The target is the phage tail tube assembly chaperone from Pediococcus pentosaceus, or possibly one domain of it.

Target sequence: MAVKINAKILGINKPIEVKESNRNLKLAMKLQIKFAENSEIDSDDAMESITGLLEIEEATTEFISTVLRLNEKQQEELEDLDQEETGDLLQEVLSKLLHLDEAEDEDNGEPVKK

Starting minibinder sequence: MSIIRLALAFAWFLLRIGRPREARELLAAALRIMEEEDDDDEEAIEMFREFARRYSDEELDRLYEQASEDERPYIRKFRELKRELQ

A model of the two together, with the target as the first chain:
Amino acid sequence: MAVKINAKILGINKPIEVKESNRNLKLAMKLQIKFAENSEIDSDDAMESITGLLEIEEATTEFISTVLRLNEKQQEELEDLDQEETGDLLQEVLSKLLHLDEAEDEDNGEPVKK
Amino acid sequence: MSIIRLALAFAWFLLRIGRPREARELLAAALRIMEEEDDDDEEAIEMFREFARRYSDEELDRLYEQASEDERPYIRKFRELKRELQ
């Protein structure tokens, strides 16, 4: 099976098809472990906090590039994003790979807004 | 849907609400199951049961009330599986 990931922020207008492989799940898992390790660090230590932020950013961009199979030009676009844009893209990739929006029982599907 | 994938989704939720140690424990258990290459759904189910026992319905209620609208579906799905797999 494959999921479609929105990467328009990288200038890629067509959704990218990504396999729901164990390899991609392990990559997502390893990234989440790095997030957990960084969050376990006592944030009162400024040097550790800065180092952790750099490691998270590097791990995040590597994860996105690997899962989306970005070419070198697209990787440069990814590295040009700010932190909020990178985080939004990461959330899109993770939510699609982990099926975070696919509750078919729809109890929380669409509250009417319009 | 794979129980491993649901465990990963809940781990991501735990990270977003500031519970990284618990998220890491869940992720480590799930990764171990995947790396052992025993495609045994029963092992994944047992891992989920042991982890789910740490969260009472009352605690899940508190997490749900504190969660954003984007986060609440994860808690609801976790609770459903907890009931089904106990």
């Amino acid at each position: 099976m494959a999921v479609k990931i929105n990467a328009k922020i990288l200038g890629i207008n067509k959704p990218i098809e990504v396999k729901e492989s164990n390899r991609n799940l392990k990559l997502a898992m390893k990234l989440q472990i790095k997030f957990a390790e960084n969050s376990e660090i006592d944030s009162d230590d400024a040097m550790e906090s800065i180092t952790g932020l750099l490691e998270i950013e590097e791990a995040t961009t590597e994860f996105i590039s690997t899962v989306l199979r970005l070419n070198e030009k697209q990787q440069e676009e990814l590295e040009d994003l700010d932190q909020e844009e990178t985080g939004d893209l990461l959330q899109e990739v993770l939510s699609k790979l982990l099926h975070l929006d696919e509750a078919e029982d729809e109890d929380n599907g669409e509250p009417v807004k319009k | 849907m794979s129980i491993i994938r649901l465990a990963l989704a809940f781990a991501w939720f735990l990270l977003r609400i500031g519970r990284p140690r618990e998220a890491r424990e869940l992720l480590a258990a799930a990764l171990r199951i995947m790396e052992e290459e025993d495609d045994d759904d029963e092992e994944a189910i047992e891992m989920f049961r042991e982890f789910a026992r740490r969260y009472s319905d009352e605690e899940l209620d508190r997490l749900y009330e504190q969660a954003s609208e984007d986060e609440r579906p994860y808690i609801r799905k976790f609770r459903e599986l907890k009931r089904e797999l106990q």

All structures and binding effects described here were computed, and only experiments could confirm them.

## Design 1: R24Q/Y74W

Binder R24, on helix 2, lay against target E37 and formed a salt bridge with target E40, while binder Y74, on helix 5, touched target L100. The pair of swaps was predicted to weaken binding, and the starting sequence remained the parent sequence. The binder could not be placed reliably. Glutamine cannot form a salt bridge, which may have mattered, but the bulkier tryptophan could also have contributed.

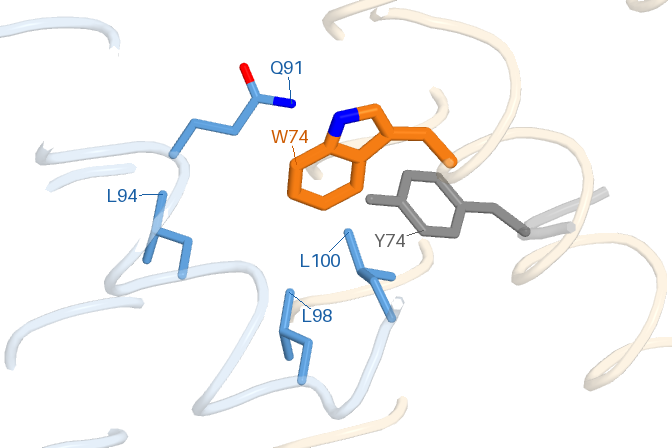
Binder Y74W near target Q91, L94, L98 and L100, with the old side chain gray, the new one orange and target residues blue. The close-ups each come from a single predicted structure, whose polar contacts are dashed; some don't hold up in repeat predictions, and the text doesn't count them.

## Design 2: L8F/L15F/L31M/E35A

On binder helix 1, L8 contacted target M29 and L98, and L15 contacted target Q32, F35 and A36. On helix 2, L31 rested on target M29 and E35 grazed target K26. This design came out far behind in the prediction, with no dependable bound arrangement. Two added aromatic rings may have crowded the face of helix 1, although no single swap could be blamed.

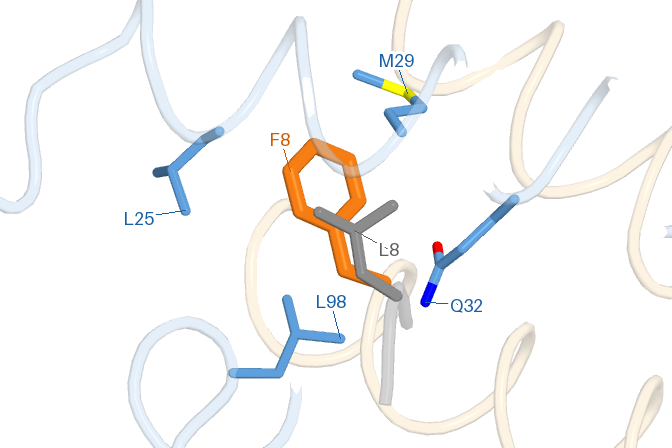
Binder L8F with target L25, M29, Q32 and L98.

## Design 3: L15V/E80D

Both swaps shortened a binder side chain: L15 sat against target Q32, F35 and A36, whereas E80, on helix 5, had no lasting contact. The changes were predicted to destabilize the complex and were dropped. The binder's position was uncertain. Valine may have reached too little of the target surface, and both new residues favor helices less than those they replaced.

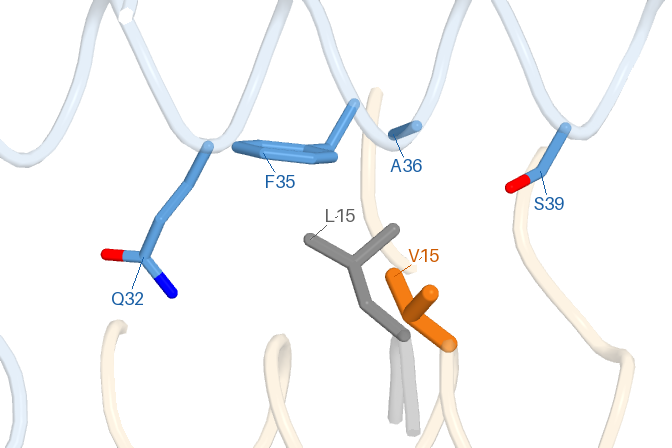
Binder L15V with target Q32, F35, A36 and S39.

## Design 4: L31Y/E80R

Binder L31 touched only target M29, and binder E80 had no regular partner. Together the swaps were predicted to strengthen binding, and this design became the parent sequence. Y31 spread across target K26, M29 and K30, and R80 formed a salt bridge with target E106, although binder L27 lost touch with target M29. A tyrosine ring can lie along the hydrocarbon parts of lysine and methionine, and a positive charge suits the target's acidic C-terminal stretch. Either could have supplied the gain.

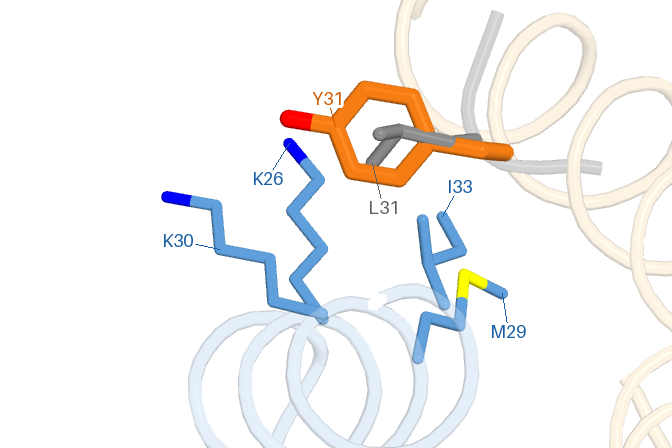
Binder L31Y with target K26, M29, K30 and I33.

## Design 5: R5V/M34Q

Binder R5, on helix 1, made a salt bridge with target E20, hydrogen-bonded to the backbone of target L97 and leaned on target L98 and H99. Binder M34, on helix 2, nestled among target N22, L25, K26 and M29. Predicted binding weakened sharply, so neither swap was kept. No reliable complex emerged. Valine lacks arginine's reach and charge, and glutamine probably suited the partly hydrophobic site less well than methionine.

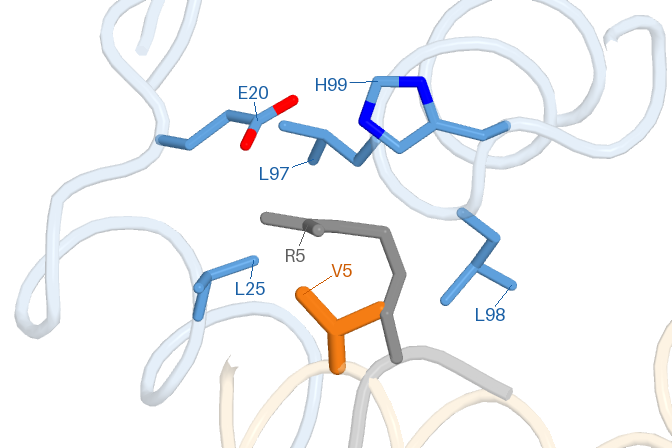
Binder R5V with target E20, L25, L97, L98 and H99.

## Design 6: L15M/L27F

Two binder leucines flanking target Q32 were replaced. L15 also touched target F35 and A36, and L27, on helix 2, also touched target I33. The prediction put this design well behind the parent sequence and left its placement unresolved. Both new residues were hydrophobic, suggesting that shape mattered around target Q32 and that hydrophobicity alone was not enough.

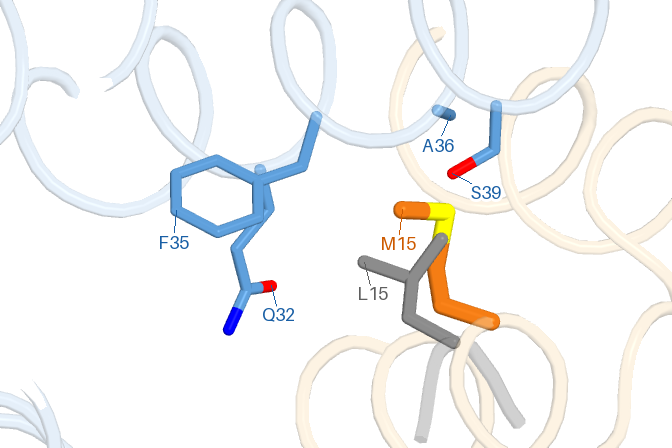
Binder L15M with target Q32, F35, A36 and S39.

## Design 7: W12Q/R80N

Binder W12, on helix 1, covered target Q32, F35, L90 and L94 and hydrogen-bonded to target Q91. Binder R80 paired with target E106. The swaps were predicted to weaken binding and were set aside. Q12 made just a hydrogen bond to target Q32, and N80 had no steady partner. One polar contact probably could not replace a broad ring spanning two target helices, though the salt bridge disappeared as well.

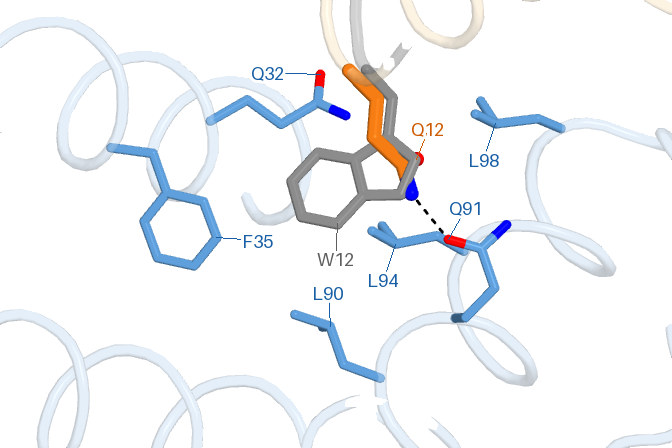
Binder W12Q with target Q32, F35, L90, Q91, L94 and L98.

## Design 8: W12S/R80N

Serine now replaced binder W12 at the patch around target F35 and L94, and asparagine again replaced the partner of target E106. This combination was predicted to destabilize the complex severely, and the parent sequence stood. S12 only brushed target Q32 and L100, and N80 again made no lasting contact. Because designs 7 and 8 differed only at position 12, the larger loss pointed to serine, presumably too short to fill the space or keep glutamine's hydrogen bond.

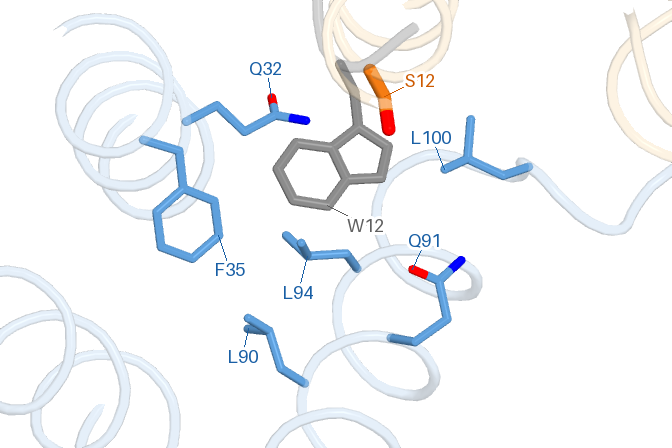
Binder W12S with target Q32, F35, L90, Q91, L94 and L100.

## Design 9: L15Q/L27E

Binder L15 lay on target Q32, F35 and A36, and binder L27 on target Q32 and I33. With both made polar, the design fell far behind in the prediction and had no well-defined bound position. Burying an amide and a carboxylate against largely nonpolar groups would cost them their contacts with water, a plausible reason for the loss.

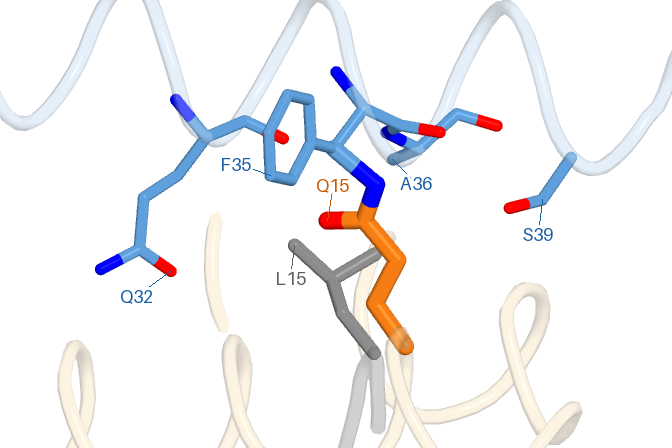
Binder L15Q with target Q32, F35, A36 and S39.

## Design 10: A11Q/L15A/A30D/R80L

Binder A11 and A30 lightly touched target Q32 and M29, respectively. Binder L15 covered target Q32, F35 and A36, and R80 paired with target E106. Binding was predicted to be much weaker, and all four swaps were discarded. The model offered no trustworthy contacts. Alanine may have left a gap at position 15, while aspartate put a charge beside the target's methionine, but these effects could not be separated.

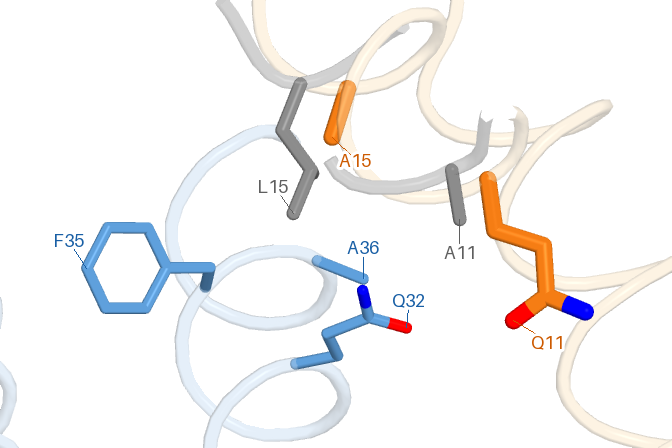
Binder L15A/A11Q with target Q32, F35 and A36.

## Design 11: R5L/E35L

Leucine replaced two charged binder residues. R5 engaged target E20, L97, L98 and H99, and in this parent sequence E35 formed a salt bridge with target K26. The predicted complex was strongly destabilized, with the binder's location in doubt. Leucine can form neither salt bridges nor side-chain hydrogen bonds, so the loss may have come from either site or both.

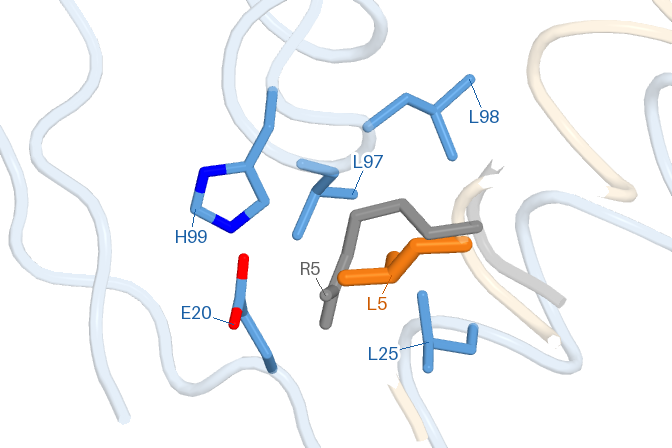
Binder R5L with target E20, L25, L97, L98 and H99.

## Design 12: I4Q/L15F/L27D/R79Y

Binder I4 skimmed target M29, L15 contacted target Q32, F35 and A36, L27 contacted target Q32 and I33, and R79 had no consistent contact. The design trailed the parent sequence by a wide predicted margin and could not be positioned with confidence. It repeated two features of earlier losses, a ring at position 15 and an acid at position 27, making these reasonable but unproven suspects.

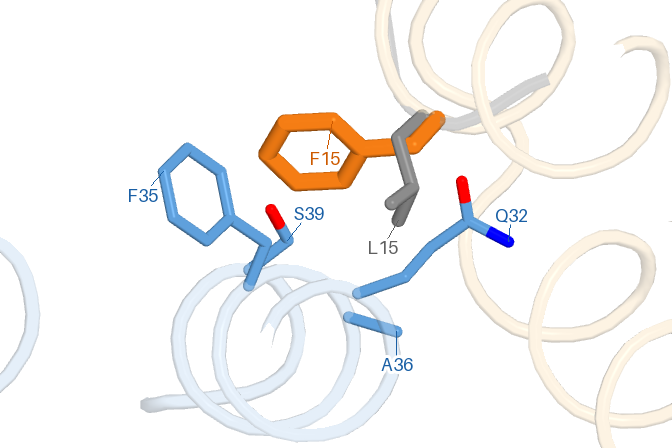
Binder L15F with target Q32, F35, A36 and S39.

## Design 13: A11S/R24K/K77A/R80L

Binder A11 grazed target Q32, R24 and R80 formed salt bridges with target E40 and E106, respectively, and K77 had no steady partner. Predicted binding was essentially unchanged, so the parent sequence was retained.

S11 hydrogen-bonded to target Q32, and K24 kept the bridge to target E40 while touching target A36. A77 brushed target L100, and L80 made no lasting contact. Among other shifts, binder Y74 gained a hydrogen bond to target Q91 as W12 lost one. Lysine appeared able to stand in for arginine at position 24, and the bridge from position 80 was either dispensable or offset by the new contacts.

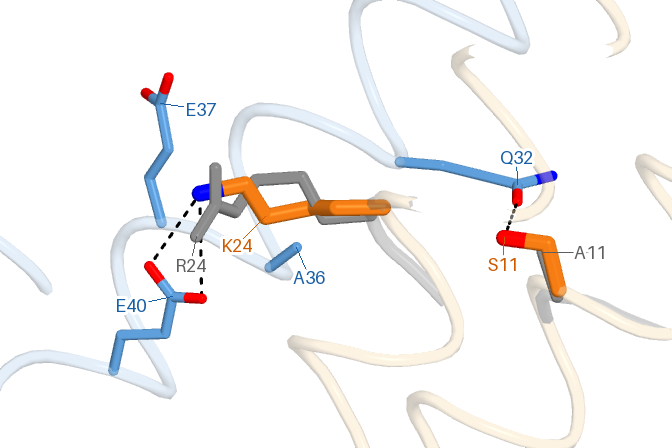
Binder R24K/A11S with target Q32, A36, E37 and E40.

## Design 14: M1S/L6Q

Binder M1, at the N-terminus, touched target L25, while L6, on helix 1, had no regular target contact. This design came out ahead in the prediction and became the parent sequence. Neither S1 nor Q6 contacted the target steadily. Elsewhere, binder W12 gained a backbone hydrogen bond with target Q32, L27 returned to target M29, and R76 formed a salt bridge with target E104. The binder may have settled differently, but the swapped residues' own contacts did not explain the gain.

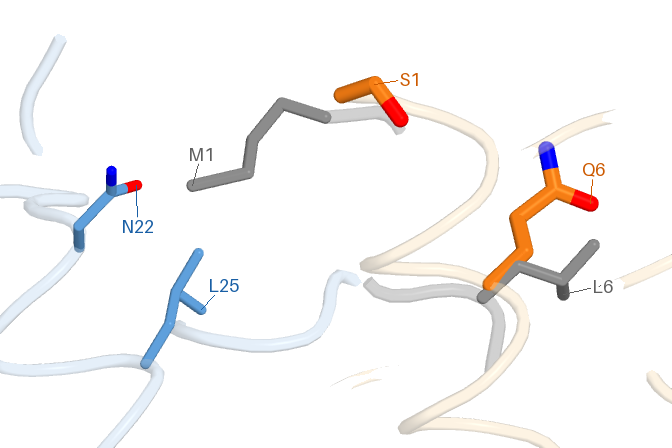
Binder M1S/L6Q with target N22 and L25.

## Design 15: L15I/R24K/M34L/F48L

Binder L15 rested on target Q32, F35 and A36, R24 paired with target E40, and M34 contacted target N22, L25, K26 and M29. F48, on helix 3, had no lasting target contact. The four swaps were predicted to stabilize the complex and were carried forward.

I15 kept leucine's three partners, and K24 held the salt bridge while lying against target A36 and E40. L34 kept all of methionine's partners except target L25, L48 stayed clear of the target, and binder W12 lost its hydrogen bond to target Q91. These conservative changes may have refined the fit, though none could be credited alone.

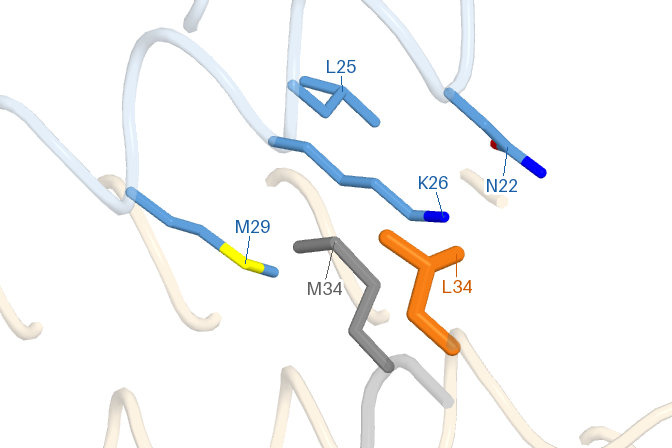
Binder M34L with target N22, L25, K26 and M29.

## Design 16: R5H/I15F/A30Y/R83L

Binder R5 now lay against target L98 and H99, and I15 against target Q32, F35 and A36. Binder A30 and R83 only skimmed target M29 and N108, respectively. The swaps were predicted to weaken binding greatly and were not adopted.

H5 touched target L25 in place of arginine's partners, and F15 lost target Q32. Y30 still only grazed target M29, and L83 had no steady contact. Binder I4 also met target L25, while P20 lost target E40. The shorter histidine and the bulky phenylalanine may have shifted how helix 1 sat.

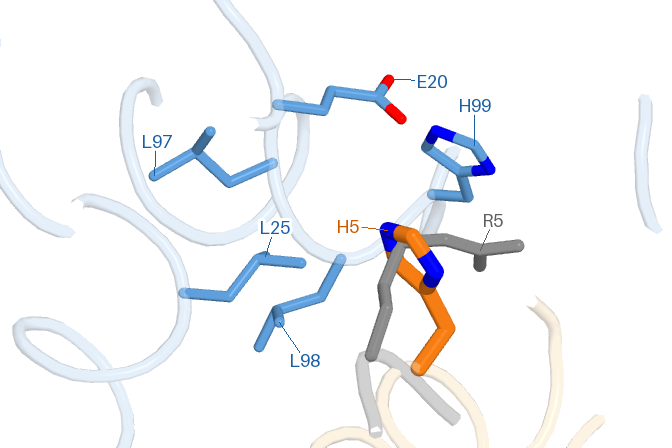
Binder R5H with target E20, L25, L97, L98 and H99.

## The resulting binder

Design 15 was the best overall. It carried M1S/L6Q/L15I/R24K/L31Y/M34L/F48L/E80R and came out far ahead of the starting sequence in the prediction, with a confidently modelled interface.

Final sequence: SSIIRQALAFAWFLIRIGRPREAKELLAAAYRILEEEDDDDEEAIEMLREFARRYSDEELDRLYEQASEDERPYIRKFRRLKRELQ

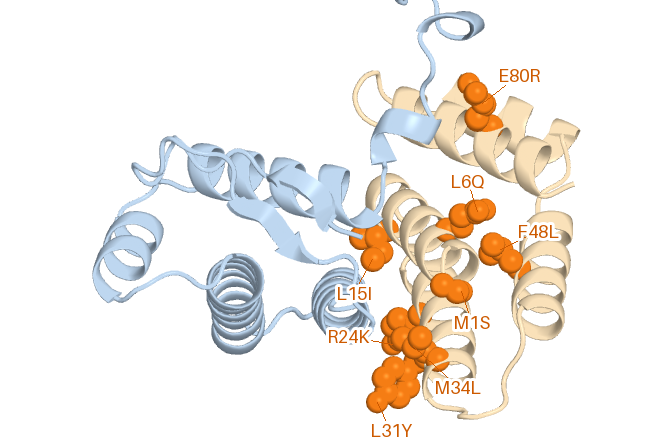
The whole final complex, with the target pale blue, the binder pale orange and side chains that differ from the start as orange spheres.

## What the target favors

The predictions favored a mostly hydrophobic face on binder helices 1 and 2, with charges at its edges. On helix 1, this meant leucine at position 8 against target L25, M29 and L98, and tryptophan at 12 over target Q32, F35 and L94. Position 15 suited leucine or isoleucine, as every design with a smaller, polar, aromatic or methionine side chain there fell behind. Arginine was preferred at 5, beside target L98 and H99, even though its salt bridge did not persist.

On helix 2, the better designs had leucine at 27, tyrosine at 31 and leucine or methionine at 34, all around target M29. They also paired lysine or arginine at 24 with target E40, and glutamate at 35 with target K26. Helix 5 offered positive charges to the target's acidic tail, with R76 and K77 reaching target E104 in the final model, although one design lost both K77 and R80 at no net predicted cost.

The predictions argued against shrinking W12, adding rings at binder positions 8, 15 or 27, placing acids at 27 or 30, and removing the charges at 5, 24 or 35. Because swaps always came in groups, these are preferences inferred from combinations.